Client: The target is holo-[acyl-carrier-protein] synthase from Candidatus Omnitrophota, and the binder is an 83-residue miniprotein.
Target sequence: MNNILGIGIDALSIPRFSAAVEKNSKKFFKKIFTAEEIEHGKTKKIISTHMAGKFAGKEAVKKALPEGALIGLKWRDIEILNNKDGKPYVILHGRARKLKEKYKVSEIFISISHTDDTAIANAVVIGG
Starting binder sequence: DLEDIFSRLYVRIWIPAPNYEDSLKKAIKYLNEVLEALKKSPSFKAKSPSIEIEVDAIDPEPVIKNVRKFIKELEKELKKAES

Backbone model:
């Protein structure tokens, strides 16, 4: 049956992330985020906080995937979108999708939250 | 590297287990070890075959709260698996 294969947790500074967004605009975003993620971020009142949460989520998923921290995954290979309810979900591309196939990953659960200055994400990878 | 600029917490847990119930038990065990590491120091680095932790944060309390909530969710799943 399906086991917990790995867990990842990431926490990051929202002010430092926000400063980088202001400094590195389009090139920074395109390196990390997909076009769909960027378009969704534009609908948010505080874009940098929302995108900081997604970056923390990408980091958490990368750590939770077996071999994910070792094989040089692109941040864009871990896409985080939101349902109508605002619940995040994960789509894997490129090398990350190959890991999903290799380890027979069936589910990836993520949780994203923040305080005023910290974005925190957890990821659980299930498969086997 | 980009993650070095922003990230203040690195936790990676690898859980080899023969079945779902055992994987839940190991997940809870390892997350409790993360909690204990977070309580020891605002900066901490530890590595074993199953756990890699690096903390570069002055205030671990929001992360501790988050991890405790995560453990509670897994304990609920374990009770379902045992029934």
């Amino acid at each position: 049956m399906n086991n917990i294969l790995g867990i990842g947790i990431d926490a990051l500074s929202i002010p430092r992330f926000s400063a980088a967004v202001e400094k590195n605009s389009k090139k920074f975003f395109k390196k990390i985020f997909t076009a769909e993620e960027i378009e969704h971020g534009k609908t948010k009142k505080i874009i940098s906080t929302h995108m900081a949460g997604k970056f923390a989520g990408k980091e958490a998923v990368k750590k939770a995937l077996p071999e994910g921290a070792l094989i040089g995954l692109k941040w864009r290979d871990i896409e985080i979108l939101n349902n109508k309810d605002g619940k995040p979900y994960v789509i894997l591309h490129g090398r990350a999708r190959k890991l999903k196939e290799k380890y027979k990953v069936s589910e990836i659960f993520i949780s994203i939250s923040h305080t005023d200055d910290t974005a925190i994400a957890n990821a659980v990878v299930i498969g086997g | 590297d980009l993650e070095d600029i922003f990230s203040r917490l690195y936790v990676r847990i690898w859980i080899p287990a023969p079945n779902y119930e055992d994987s839940l038990k190991k997940a809870i065990k390892y997350l409790n070890e993360v909690l204990e590491a977070l309580k020891k120091s605002p900066s901490f680095k530890a590595k074993s075959p199953s756990i890699e932790i690096e903390v570069d944060a002055i205030d671990p309390e929001p992360v501790i709260k988050n991890v405790r909530k995560f453990i509670k969710e897994l304990e609920k799943e374990l009770k379902k698996a045992e029934s």
Nothing here is measured in a lab: the structures are computed, and each effect is called from a structure prediction model's interface score. The first step is L24M, on the binder's helix 1. Is that substitution affinity-enhancing, affinity-reducing or neutral toward the target?

Consultant: Neutral, by prediction, so the starting design remains the best design so far. L24 rests against the target's I4, and M24 does the same. Elsewhere, the binder's R12 gains a hydrogen bond to the backbone of the target's K63, without a visible benefit. The likely reason for the tie is that leucine and methionine are both nonpolar and similar in size, so I4 keeps a greasy partner.

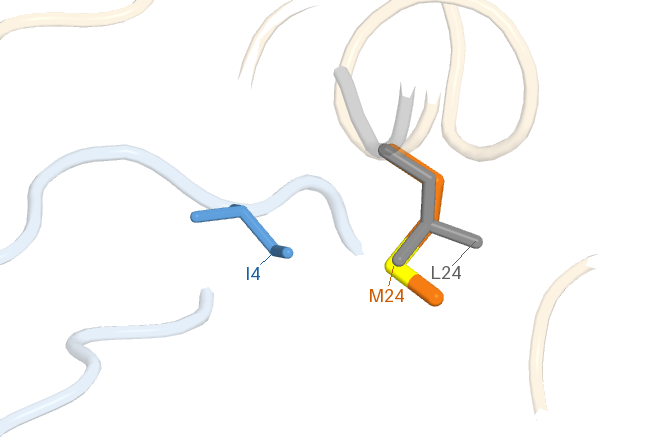
Close-up of L24M beside the target's I4, with the old side chain in gray, the new one in orange and the target in blue. Throughout, dashed lines are the polar contacts of just the one model drawn; the text counts only contacts that most of the models share.

Client: Next is L9M, on the binder's strand 1. What does it do to the interaction with the target?

Consultant: Nothing notable; the interaction is predicted to hold, and L9 stays. Leucine lies against the target's I9 and A11, and its backbone pairs with A11 and also reaches K63. Methionine keeps both side-chain contacts and the pairing with A11, but the backbone bond to K63 disappears. The neighboring R8 picks up a contact with the target's L12. Swapping one nonpolar side chain for another of similar size probably explains why so little changes.

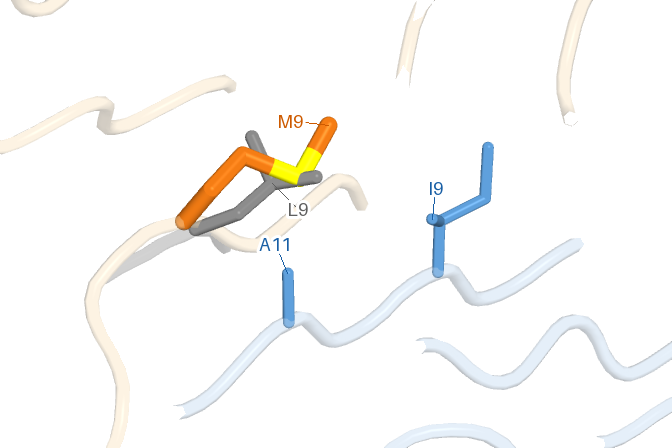
Close-up of L9M with the target's I9 and A11.

Client: I'm deciding whether to order the N66H variant, which changes the binder's helix 2. Does it bind better or worse than the best design so far?

Consultant: Better; binding is predicted to improve, and H66 is carried forward. N66 touches the target's I120 and hydrogen-bonds to N122. H66 keeps both of those interactions, adds a hydrogen bond to S113 and also rests against S111. Histidine is larger than asparagine and still polar, which probably lets it serve more of this mixed patch, where serines and an asparagine lie beside an isoleucine.

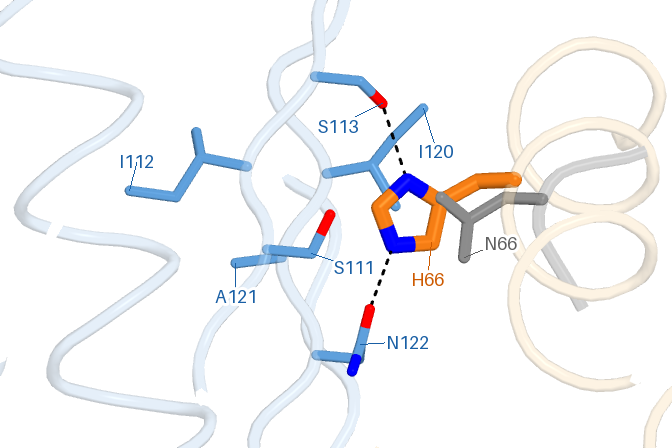
Close-up of N66H with the target's S111, I112, S113, I120, A121 and N122.

Client: With H66 in place, the next step is I15M, in the loop that follows strand 1. How would you classify it?

Consultant: Affinity-reducing, by prediction, so I15 stays. Isoleucine sits against the target's I7, while its backbone pairs with L5. M15 still meets I7 and adds I4, but the pairing with L5 is gone. Two other binder residues gain contacts, F6 with F28 and H66 with I112, and they don't make up the difference. The lost backbone pairing is the likeliest cause, since the new side chain is just as nonpolar as the old one.

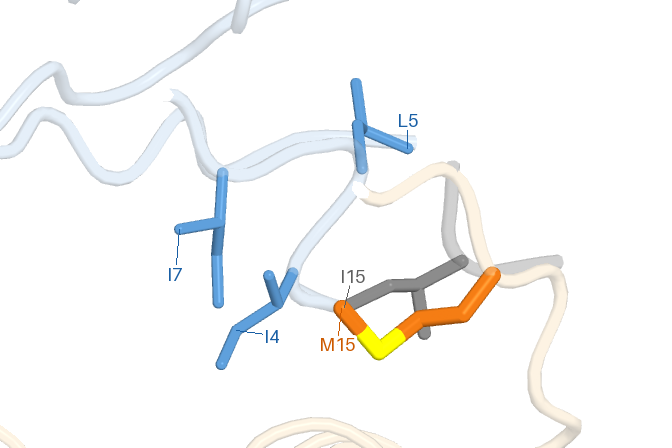
Close-up of I15M with the target's I4, L5 and I7.

Client: Then P62Q, on the binder's helix 2. What does it do to the interaction?

Consultant: It loosens it, according to the prediction, and P62 is kept. Proline and glutamine both touch the target's T115, so the direct contact survives. The one recorded loss is nearby, where H66 no longer rests against S111. Glutamine is polar and more flexible than proline, which may cost something here, but the contacts alone don't settle why the design falls back.

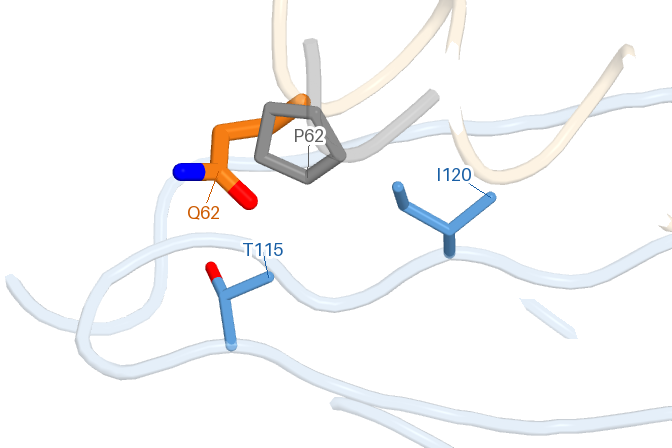
Close-up of P62Q with the target's T115 and I120.

Client: I might order S23Y, on helix 1. Is it better or worse than the best design so far?

Consultant: Worse; predicted binding drops, and S23 remains. The serine is small, touches the target's N3 and I4, and its side chain hydrogen-bonds to the backbone of I4. Y23 reaches I4 and I7 but loses that hydrogen bond and the contact with N3. The binder's I15 also loses its backbone pairing with L5 and its contact with I7, and L31 lets go of I7 as well. New contacts from Y20, P62 and H66 don't compensate. A bulky ring in place of a small side chain probably crowds its neighbors.

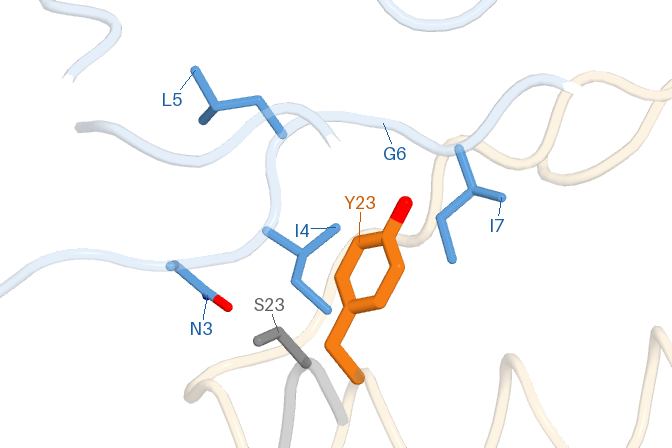
Close-up of S23Y with the target's N3, I4, L5, G6 and I7.

Client: Back to strand 1 for L9H. Enhancing, reducing or neutral?

Consultant: Strongly affinity-reducing, by prediction, so L9 stays again. In the best design so far, leucine lies against the target's I9, D10 and A11, and its backbone bonds to A11 and K63. H9 keeps only the pairing and contact with A11. The damage spreads along the binder: S7 loses its hydrogen bond to D10, and I13 loses its contact with I7. Methionine holds level at this position and histidine doesn't, which suggests that a polar ring is a poor replacement for a flexible, nonpolar chain.

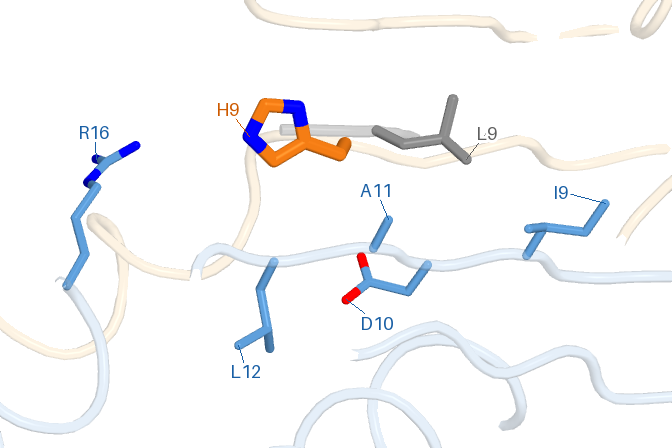
Close-up of L9H with the target's I9, D10, A11, L12 and R16.

Client: One residue along is Y10A, still on strand 1. What does that do?

Consultant: It tightens the interaction, by prediction, and A10 joins H66 in the best design so far. Y10 lies against the target's K63, and the much smaller alanine still touches it. The rest of the picture is mixed: F6 gains a contact with the target's F28, while L9 loses its contact with I9 and its backbone bond to K63. On balance, these contacts don't explain the gain. They do suggest that the large aromatic ring isn't needed beside K63.

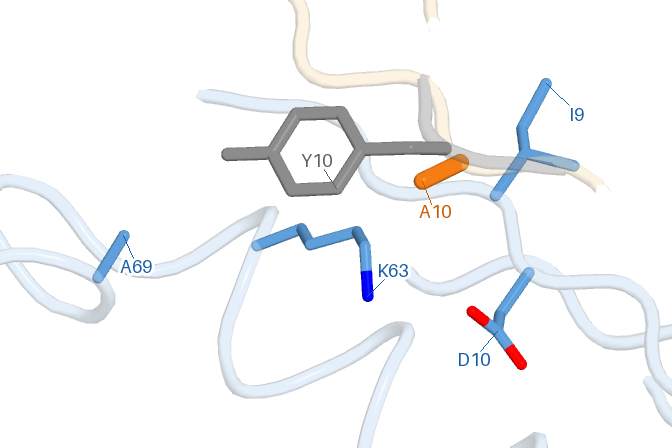
Close-up of Y10A with the target's I9, D10, K63 and A69.

Client: Now the same position again, as A10R. Would ordering it get me better or worse binding?

Consultant: Worse; binding is predicted to drop, and A10 is kept. Arginine still touches the target's K63, as alanine does. Farther off, the binder's W14 loses its contact with P66, and H66 loses its contact with N122. The likely problem is charge: arginine and lysine are both positive, so R10 puts like beside like, which neither tyrosine nor alanine does.

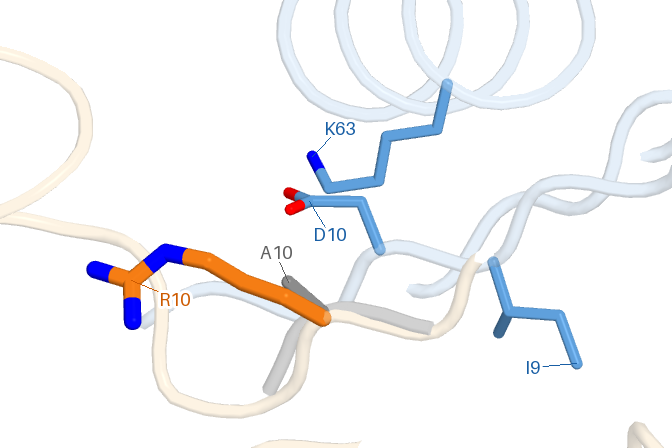
Close-up of A10R with the target's I9, D10 and K63.

Client: The next substitution is L2F, in the loop near the binder's start. How do you classify it?

Consultant: Neutral, by prediction, so L2 stays. Leucine rests against the target's F28. Phenylalanine keeps that contact and adds one with W75, yet the extra aromatic neighbor brings no predicted gain. Both side chains are nonpolar, which probably suits F28 equally well.

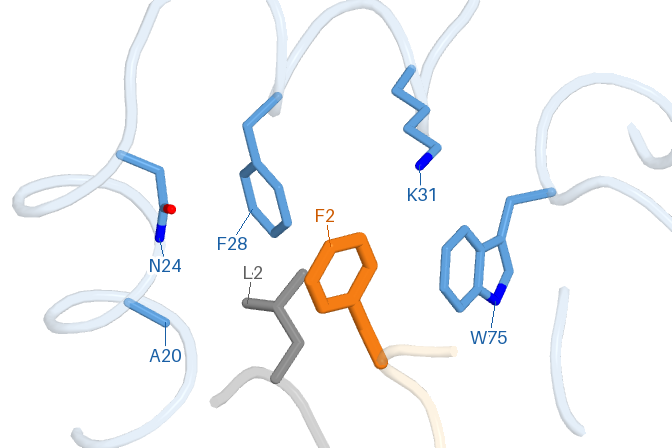
Close-up of L2F with the target's A20, N24, F28, K31 and W75.

Client: And F6L, in the same loop?

Consultant: Nothing notable; the interaction is predicted to hold, and F6 is retained. Phenylalanine is surrounded by the target's L12, F17, A20, F28 and F55. L6 keeps only F17 and F55, while L9 regains a contact with I9. That is a sizable loss of contact for no predicted penalty. Leucine is still nonpolar, which may be what this greasy pocket mainly asks for.

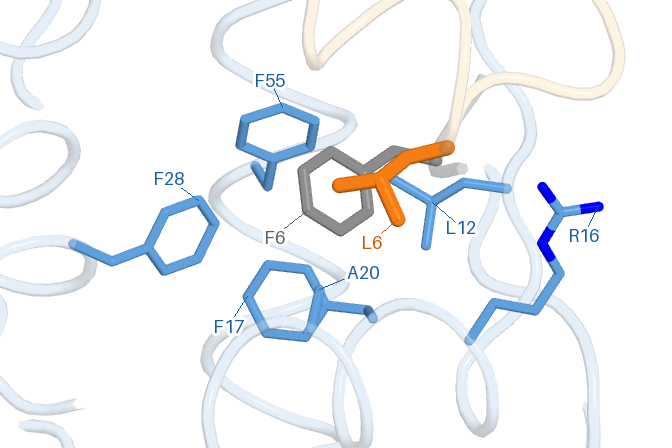
Close-up of F6L with the target's L12, R16, F17, A20, F28 and F55.

Client: I'm also weighing up W14R, at the end of strand 1. Better or worse than the best design so far?

Consultant: Neither; it's predicted to bind about the same, so W14 stays. Tryptophan lies against the target's P66, whereas R14 makes only marginal contact with L5, P66 and E67. Other changes pull both ways. The binder's E3 forms a salt bridge with K63 but also comes near D10, another negative charge, and L9 gains I9 while F6 loses L12. The gains and losses may simply cancel.

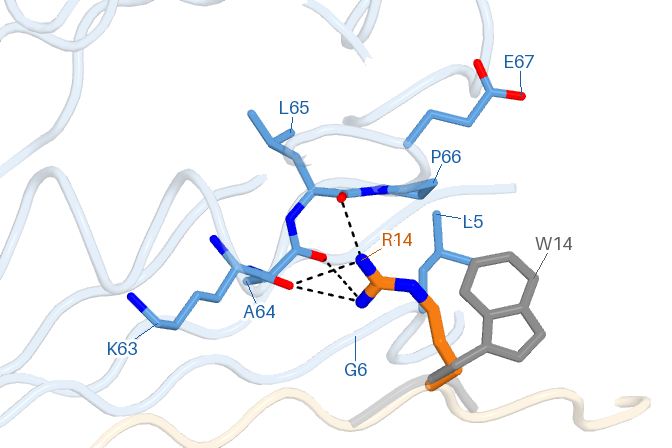
Close-up of W14R with the target's L5, G6, K63, A64, L65, P66 and E67.

Client: Next, F70A, on helix 2. Enhancing, reducing or neutral?

Consultant: Neutral, by prediction, and F70 is kept. The phenylalanine spans the target's I7, N122 and V124, while A70 has only a faint contact with N122. L9 gains a contact with I9, which may offset part of the loss. Even so, the contacts would lead you to expect a penalty, and none is predicted.

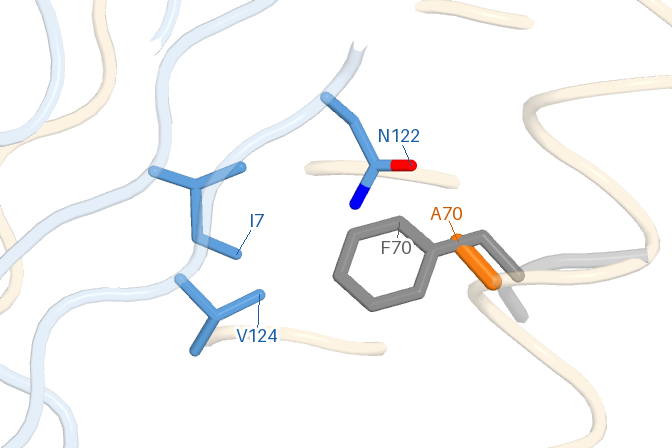
Close-up of F70A with the target's I7, N122 and V124.

Client: What about V11A, in the middle of strand 1?

Consultant: It loosens the interaction badly, by prediction, so V11 stays. On paper little changes: valine and alanine both pair through the backbone with the target's I9 and touch its side chain. L9 even gains a contact with I9, though H66 loses one with N122. Alanine is smaller, so it probably fills less of the space against I9, but the listed contacts don't account for so large a drop.

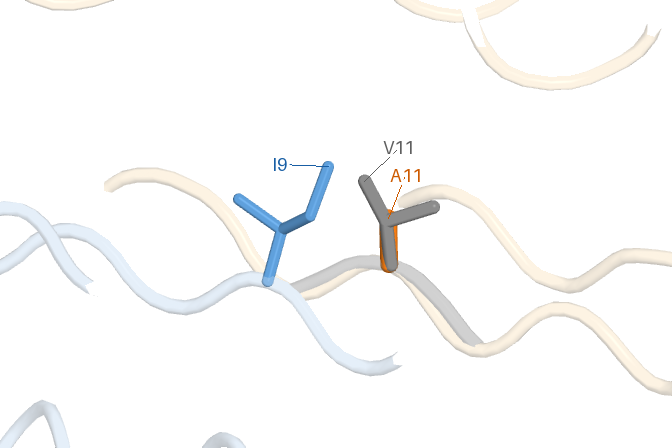
Close-up of V11A with the target's I9.

Client: Position 9 once more, as L9W. Should I expect better or worse?

Consultant: Far worse; binding is predicted to drop sharply, and L9 is kept. Tryptophan retains the backbone pairing with the target's A11 and the contact with it, and even adds I9. The only recorded loss is F6's contact with L12. Since methionine is tolerated here, the trouble is probably the size and rigidity of the ring system rather than any lack of nonpolar character.

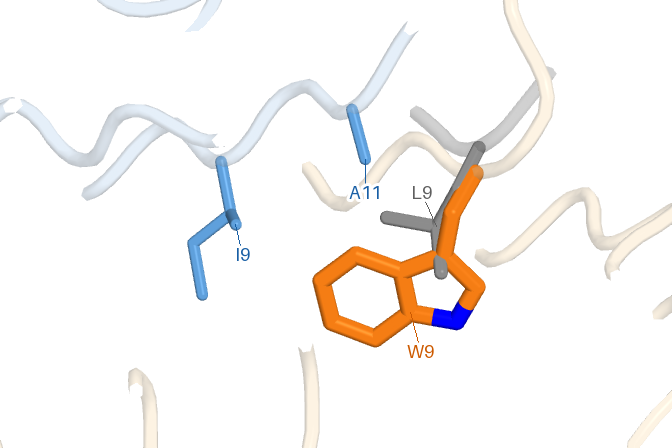
Close-up of L9W with the target's I9 and A11.

Client: And P18L, in the loop just before helix 1?

Consultant: Neutral, by prediction, so P18 stays. Proline has only faint contact with the target's M1 and N3, and L18 keeps just the one with N3. L2 gains I32 and L9 gains I9, while W14 loses P66. A side chain at the margin of the interface probably has little influence either way.

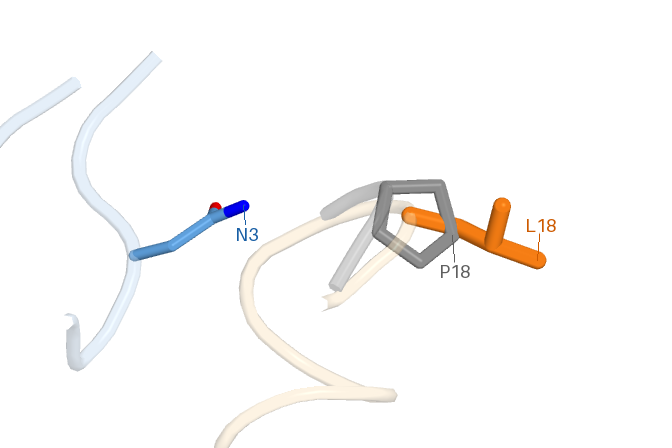
Close-up of P18L with the target's N3.

Client: So which design comes out on top?

Consultant: The one carrying N66H/Y10A, which is predicted to bind better than the starting design.
Final binder sequence: DLEDIFSRLAVRIWIPAPNYEDSLKKAIKYLNEVLEALKKSPSFKAKSPSIEIEVDAIDPEPVIKHVRKFIKELEKELKKAES

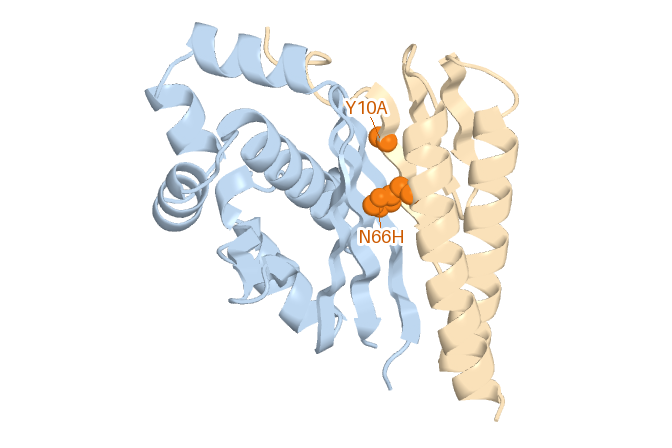
The whole final complex, with the target in pale blue, the binder in pale orange and the side chains that differ from the start as orange spheres.

Client: What does this target want from a binder?

Consultant: The predictions favor a strand that pairs with the target's own edge through I7, I9 and A11, continuing to L5. Along it, position 9 wants a flexible, nonpolar side chain: leucine or methionine, not histidine or tryptophan. Position 11 wants valine rather than alanine, and position 15 favors isoleucine over methionine. Position 10, beside K63, does best with small, uncharged alanine; avoid arginine there.

On the helices, position 66 favors histidine, which can meet S113, N122 and I120 together. Position 23 favors a small serine that bonds to the backbone of I4, not a bulky tyrosine, and position 62 favors proline over glutamine.

Positions 2, 6, 14, 18, 24 and 70 tolerate the single substitutions tried, so they look like places to vary with less risk, though those changes are untested in combination. Contact counts are a poor guide by themselves: F70A loses much and holds level, while V11A loses little and falls far.